Mutating a minibinder against KdsC

The target is 3-deoxy-D-manno-octulosonate 8-phosphate phosphatase KdsC from Candidatus Marinimicrobia.

Target sequence: MVRPEQQESLRKIKVIISDVDGVMTDGGIILGAGGQEFKRYDVKDGMGITMARKAGLKVCIITGRKSESVAIRAEELKFDGVYQGYFNKVEAYQVMKKEFGLDDENFLHLGDDILDIPLFEIVGFSISPADGIKQVTAVVDHVTTAPGGRGVLRETVELVLEAQGKLDDVIKELTTFS

Starting binder: MPEVSFAEADRAFDAFRAEHPDVSLRAFYDFMREHFAGADDLSVLWAFRRRARRLLIERGGTNATLNAFIDSLD

Predicted complex (target, then binder):
């Protein structure tokens, strides 16, 4: 249940920032011969990004790991920003904030591990997947019911859109064919 | 009515904390209410919550502690 002051925060969100490993995925990284790297993404997050875009809500990635599959997934879903290779996520965040011309209260950060904590202290709203580490779940504003890789980003988008009174309209627009 | 930005809240908190390094959640909340008198009540609570979380992290607290405090206000 989102508290009243948290509802107020969610109404100001214009950008969702997601980590990849352990958020958009279950944290599994499959390595093959020749340096191939595979990740398992969830299709629910795909429709979640479509819903966000319909409502004018931006979705971005900040991740410490560089991965070709992340670039492919982000292009497929038309993410509004992709920042790979940032161990210090605050650096990428400051670039993103200037690029969009927005303030800290307009950002939501979705993360599961210790490298996300500096962003949680800065952004307007913070979320962990259900299976985030204890240090993260103890301090974020909200913990999803979904674990990493099982629609966490979709659940996050719906939470924001519901707080903004946009969820039903977005679903109606996406399910109405001319 | 008027809303409190994080930038405004951060400046007020930093100044207040410099003079009151051992500030309690109650004292900090009372300060925020007085400093931003006339602002939207939920906006002030939102700004307070963000900075109170930093205090709790420094002191080994959790969101459960913060939620219990906020519940005690009503």
């Amino acid at each position: 249940m989102v508290r009243p002051e948290q509802q107020e925060s969610l109404r100001k969100i214009k950008v969702i920032i997601s980590d990849v490993d352990g958020v958009m995925t279950d944290g599994g990284i499959i390595l093959g011969a020749g340096g191939q790297e595979f990740k398992r993404y969830d299709v629910k997050d795909g429709m979640g990004i479509t819903m966000a875009r319909k409502a004018g809500l931006k979705v971005c990635i900040i991740t410490g790991r560089k991965s070709e599959s992340v670039a492919i997934r982000a292009e497929e879903l038309k993410f509004d920003g992709v920042y790979q290779g940032y161990f210090n996520k605050v650096e990428a965040y400051q670039v993103m904030k200037k690029e969009f011309g927005l303030d800290d209260e307009n950002f939501l950060h979705l993360g599961d591990d210790i490298l996300d904590i500096p962003l949680f202290e800065i952004v307007g709203f913070s979320i962990s997947p259900a299976d985030g580490i204890k240090q993260v779940t103890a301090v974020v504003d909200h913990v999803t019911t979904a674990p990493g890789g099982r629609g966490v980003l979709r659940e996050t988008v719906e939470l924001v859109l519901e707080a903004q009174g946009k969820l039903d309209d977005v679903i109606k627009e996406l399910t109405t064919f001319s | 009515m008027p809303e409190v930005s994080f930038a405004e809240a951060d400046r007020a908190f930093d100044a207040f904390r410099a003079e009151h390094p051992d500030v309690s959640l109650r004292a900090f909340y009372d300060f925020m209410r007085e400093h931003f008198a006339g602002a939207d009540d939920l906006s002030v609570l939102w700004a307070f919550r963000r900075r109170a979380r930093r205090l709790l992290i420094e002191r080994g607290g959790t969101n459960a502690t913060l939620n219990a405090f906020i519940d005690s206000l009503d």

Nothing was tested at the bench, so all structures and effects on binding here are computed predictions.

1. The first round applied R50F and D71R to the starting binder, the initial reference. R50, in helix 3, had hydrogen-bonded to the target's F120 and V123 backbone and paired with its D141, while D71, in helix 4, had paired with target R3. The variant was a poorer predicted binder, with no reliable placement on the target. Phenylalanine cannot make those polar bonds, and R71 would face another arginine, so either mutation could have been responsible.

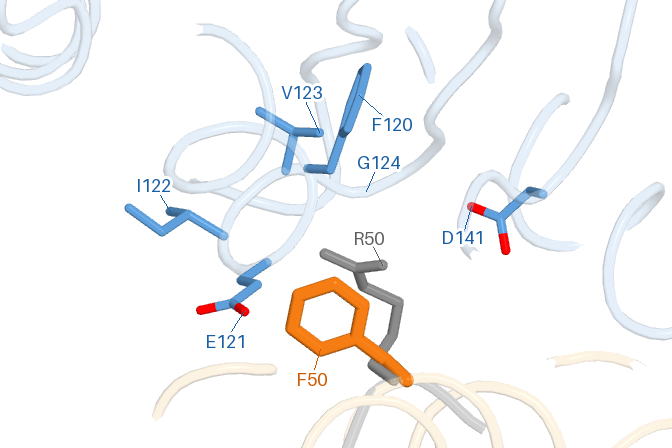
R50F overlaid on the earlier pose near target F120, V123 and D141, with the old side chain gray, the new one orange and target residues blue. In every panel, a dashed line is a polar contact in that particular model; the description keeps to bonds found in a majority of the models.

2. Next came R53K, I57F and N63T. In helix 3, R53 had bonded to target S126, D141 and the F120 and V139 backbone, and I57 had rested against E121 and V139. N63, in helix 4, had hydrogen-bonded along the target's A138–V140 backbone. This combination was expected to be a stronger binder and became the reference. K53 kept the D141 salt bridge, F57 lay against V139, and T63 added a bond to the A138 backbone. Binder R50 also picked up target D104. A snugger fit around V139 may have helped, though no mutation was tested alone.

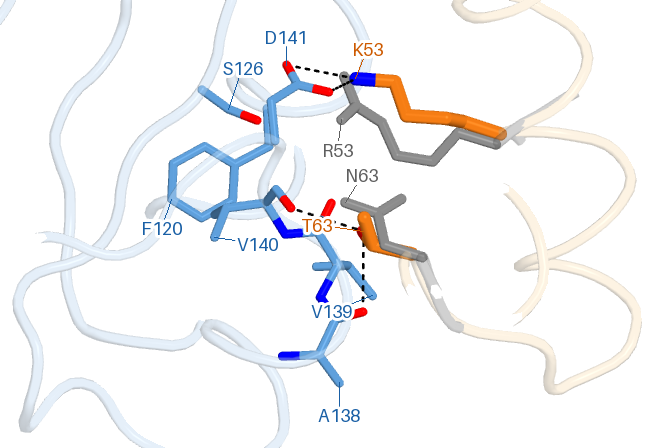
N63T and R53K with target F120, S126, A138, V139, V140 and D141.

3. K53L, T62F and N67Q went in together. K53 had paired with target D141, loop residue T62 had touched A138, and N67 had hydrogen-bonded to R3. The result was a far poorer predicted binder, and its position was uncertain. Losing the charge opposite D141 was a plausible cause, as was crowding by F62.

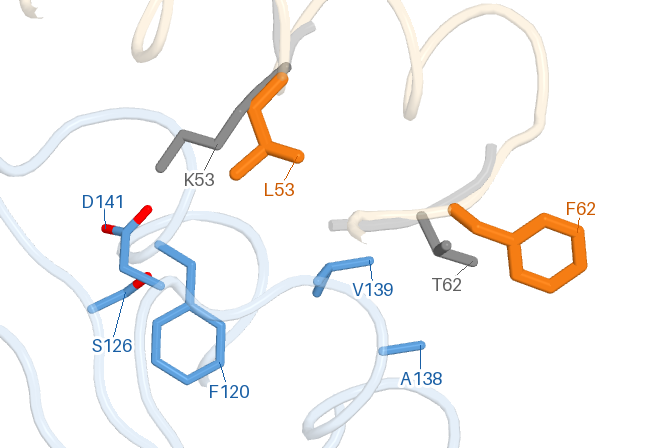
T62F and K53L overlaid on the earlier pose near target A138, V139 and D141.

4. R50Y alone replaced the arginine that had bridged to target D104 and bonded to the I122 backbone. The variant was expected to be a weaker binder. Y50 kept the backbone bond and leaned on G124, but the salt bridge was gone, and binder F6 lost touch with target D104 and G124. The two rings may have competed for that patch.

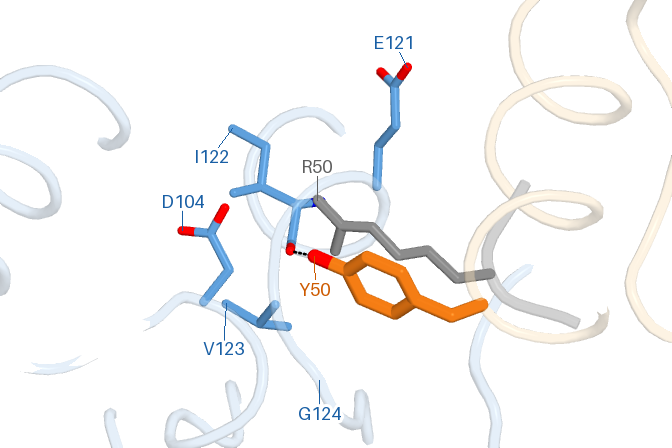
R50Y with target D104, I122, V123 and G124.

5. R49Y changed a helix 3 arginine that had paired with target E5 and D141, touched Q6 and sat near the like-charged R3. This gave a poorer predicted binder. Y49 hydrogen-bonded to Q6 and D141 and still touched E5, while binder F6 again left its D104 and G124 contacts. Neutral bonds apparently did not make up for a positive charge between acidic side chains.

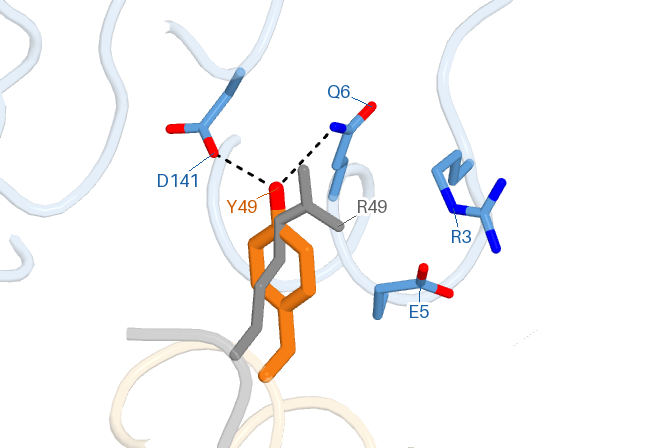
R49Y with target R3, E5, Q6 and D141.

6. R50E reversed the charge of the residue that had held target D104 and the I122 backbone. A much weaker binder was expected, and no dependable complex emerged. Glutamate was probably repelled by D104, and it could not donate a hydrogen bond to a backbone carbonyl.

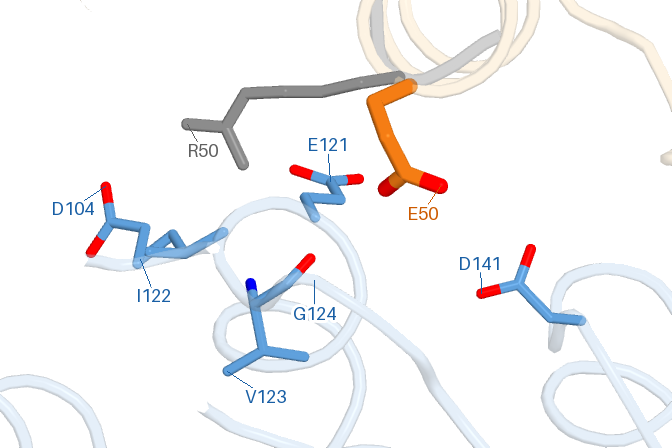
R50E overlaid on the earlier pose near target D104, I122 and D141.

7. W46D swapped out a helix 3 tryptophan that had covered target E8, S9, K12 and E105 and hydrogen-bonded to S9. It was a better predicted binder and took over as the reference. D46 kept the S9 bond and formed a salt bridge with K12, which binder E3 gave up. Binder R49 lost its E5 pairing but bonded to target S9 and the G124 backbone. This charged patch seemed to suit a small polar side chain better than a large ring.

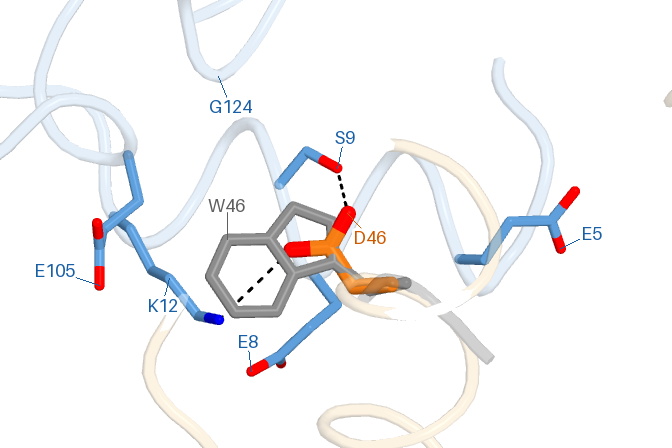
W46D with target E8, S9, K12 and E105.

8. This round paired F6S with R50Y. F6, in helix 1, had lain against target D104, E105 and G124, and R50 still held D104 and the I122 backbone. The pair was expected to be a stronger binder and was carried forward. S6 hydrogen-bonded to E105, while Y50 settled against E105, V123 and G124 and kept the I122 bond. Binder R51 gained a salt bridge to target E105, and F57 reached F120. Shrinking residue 6 may have made the room tyrosine lacked in round 4, although W46D had also arrived since then.

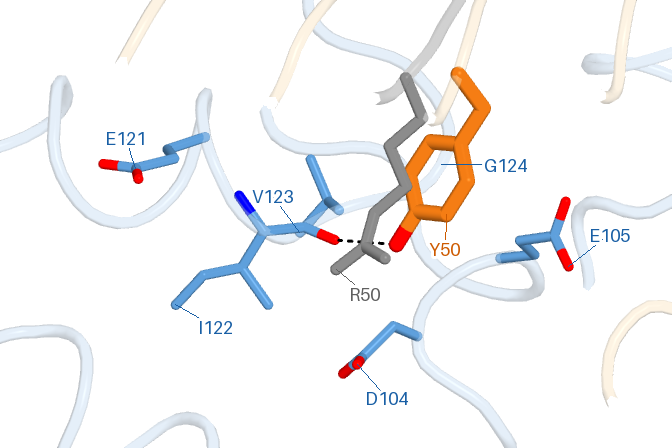
R50Y with target D104, E105, I122, V123 and G124.

9. D40E, D46T and K53M followed. Loop residue D40 had sat near the like-charged target E8, D46 had bonded to S9 and K12, and K53 had paired with D141. The variant was a far poorer predicted binder and could not be placed with confidence. Neither T46 nor M53 could form a salt bridge. As in round 3, suspicion fell on the lost lysine, but it was not changed alone.

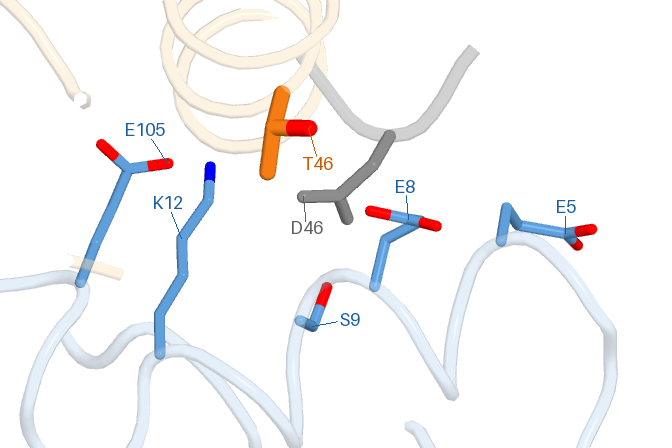
D46T overlaid on the earlier pose near target S9, K12 and E105.

10. E19A, D46Q and A64E were combined. E19, in helix 1, had no lasting target contact, and A64 had only grazed A138. D46 had bonded to target S9 and K12 but lay close to the acidic E105. A better predicted binder resulted, and it became the reference. Q46 hydrogen-bonded to S9, K12 and E105, while A19 and E64 made no steady contact. An amide both donates and accepts hydrogen bonds, which probably suited these mixed charges, though the other mutations may have contributed.

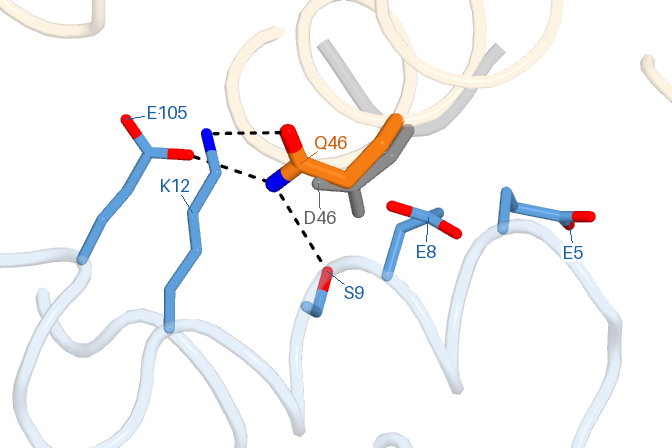
D46Q with target E8, S9, K12 and E105.

11. The next set was Q46Y, E58A and I70W. Q46 had bonded to target S9, K12 and E105, E58 had brushed E121, and I70, in helix 4, had touched E5. This variant was expected to be a much weaker binder, and its binding mode was unresolved. A ring at 46 likely broke up the amide's network, and W70 may have been too bulky.

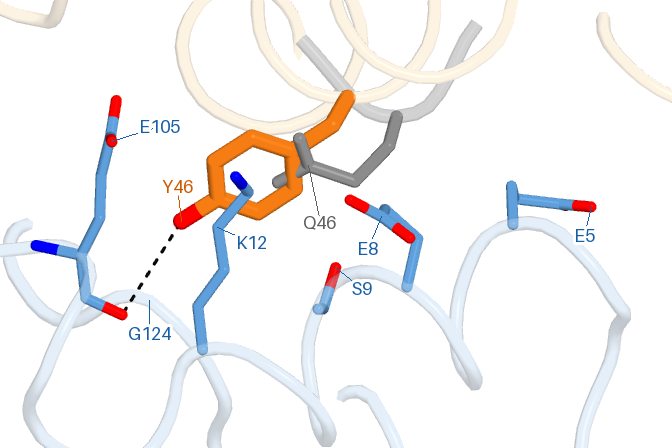
Q46Y with target E8, S9, K12 and E105.

12. L42R and F57A altered opposite ends of helix 3. L42 had nestled against target P4, E5 and E8, and F57 against I117, F120, E121 and V139. Together they made a far poorer predicted binder. R42 retained P4 and E8, A57 reached only E121, and binder K53 lost its bond to the target's F120 backbone. Uncovering the hydrophobic patch beneath F57 looked like the larger cost, though the effects were not separated.

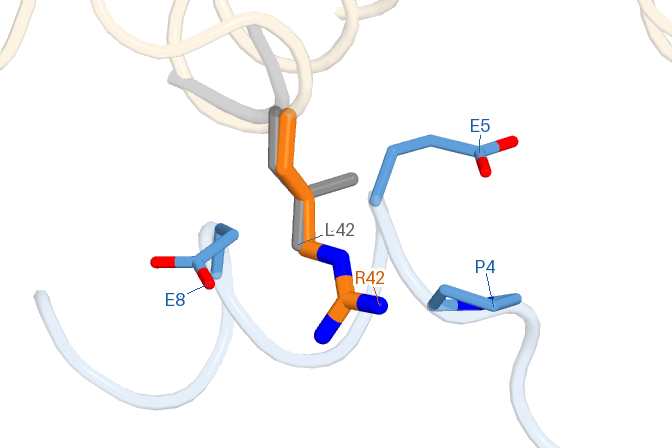
L42R with target P4, E5 and E8.

13. L42Y, L45F and F57Y enlarged side chains along helix 3. L42 had touched target P4, E5 and E8, L45 had touched E5, and F57 had covered the patch around F120. The expectation was a much weaker binder, without a trustworthy placement. Rings may have crowded the target's first helix, or the Y57 hydroxyl may have fitted badly among nonpolar residues.

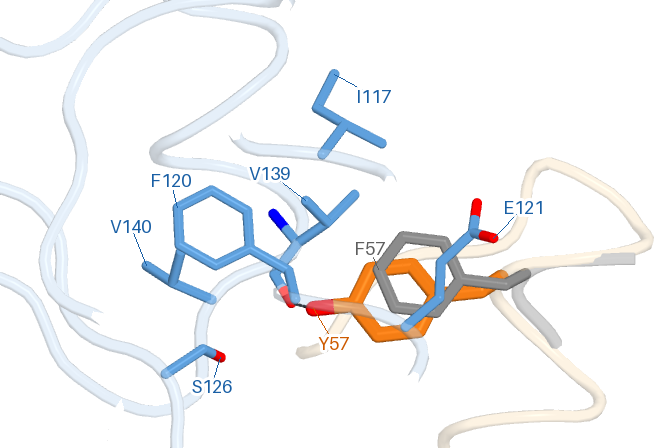
F57Y with target I117, F120, E121 and V139.

14. A15E came with two reversions, Q46D and Y50R. A15 had no stable target contact, Q46 had bonded to target S9, K12 and E105, and Y50 had spanned E105 and I122–G124. The result was a far poorer predicted binder. E15 stayed clear of the target, D46 bonded only to S9, and R50 touched E105 and G124 without a salt bridge or the I122 bond. Binder S6 also lost its bond to target E105. Neither restored residue regained its old charge partner, suggesting that their value depended on their neighbours.

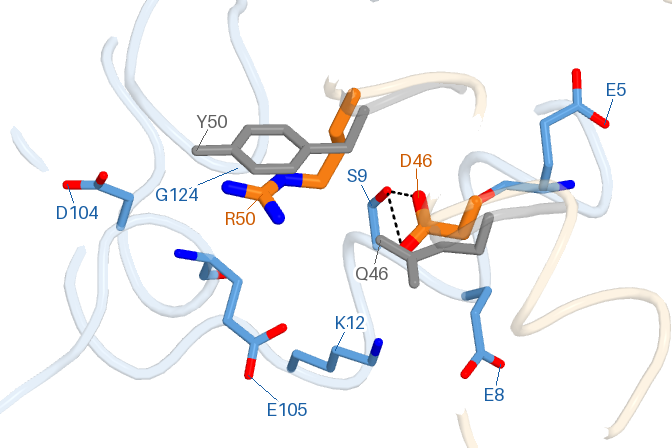
Q46D and Y50R with target S9, K12, D104, E105 and G124.

15. L45E, Y50N and R54K all fell in helix 3. L45 had rested on target E5, Y50 had covered E105, V123 and G124, and R54 had grazed E121. This design was expected to be a weaker binder. E45 scarcely reached E5, and K54 stayed peripheral. N50 hydrogen-bonded to S9, E105 and the G124 backbone, but binder K53 lost its bonds to the target's F120 and V123 backbone. Lost packing and an acid beside E5 probably outweighed the new bonds.

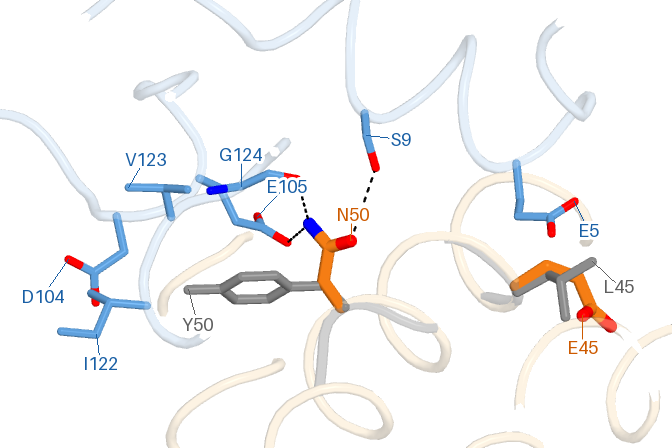
Y50N and L45E with target E5, S9, E105 and G124.

The best design came from round 10 and carried F6S, E19A, W46Q, R50Y, R53K, I57F, N63T and A64E. It was a far better predicted binder than the start, with a confidently modelled interface.

Final binder: MPEVSSAEADRAFDAFRAAHPDVSLRAFYDFMREHFAGADDLSVLQAFRYRAKRLLFERGGTTETLNAFIDSLD

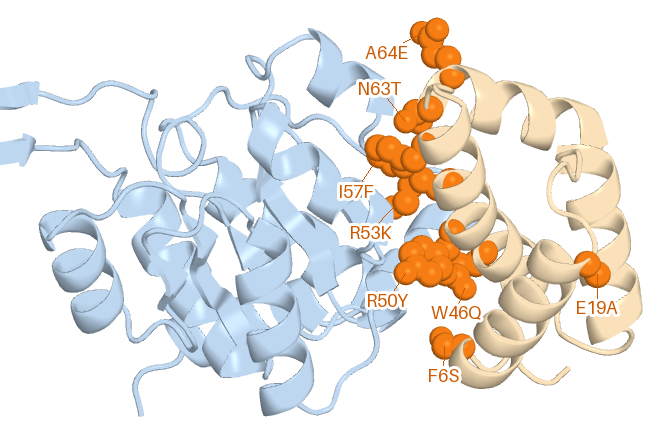
The final complex, with the target pale blue, the binder pale orange and the mutated side chains as orange spheres.

The predictions favored an interface carried by binder helix 3. They favored leucines at 42 and 45 against the target's first helix, glutamine at 46 among target S9, K12 and E105, and positive charges at 49 and 53 facing D141. Tyrosine suited position 50, over target V123 and G124, when accompanied by serine at 6 and a polar residue at 46. Phenylalanine at 57 covered the target's I117, F120 and V139, while helix 4 contributed T63 along the A138–V140 backbone and D71 opposite R3. The predictions disfavored an acid at 50 and loss of the charge at 49. On the less direct evidence of combined mutations, they also argued against a nonpolar residue at 53, alanine or tyrosine at 57, and aromatic rings at 42, 45 or 46.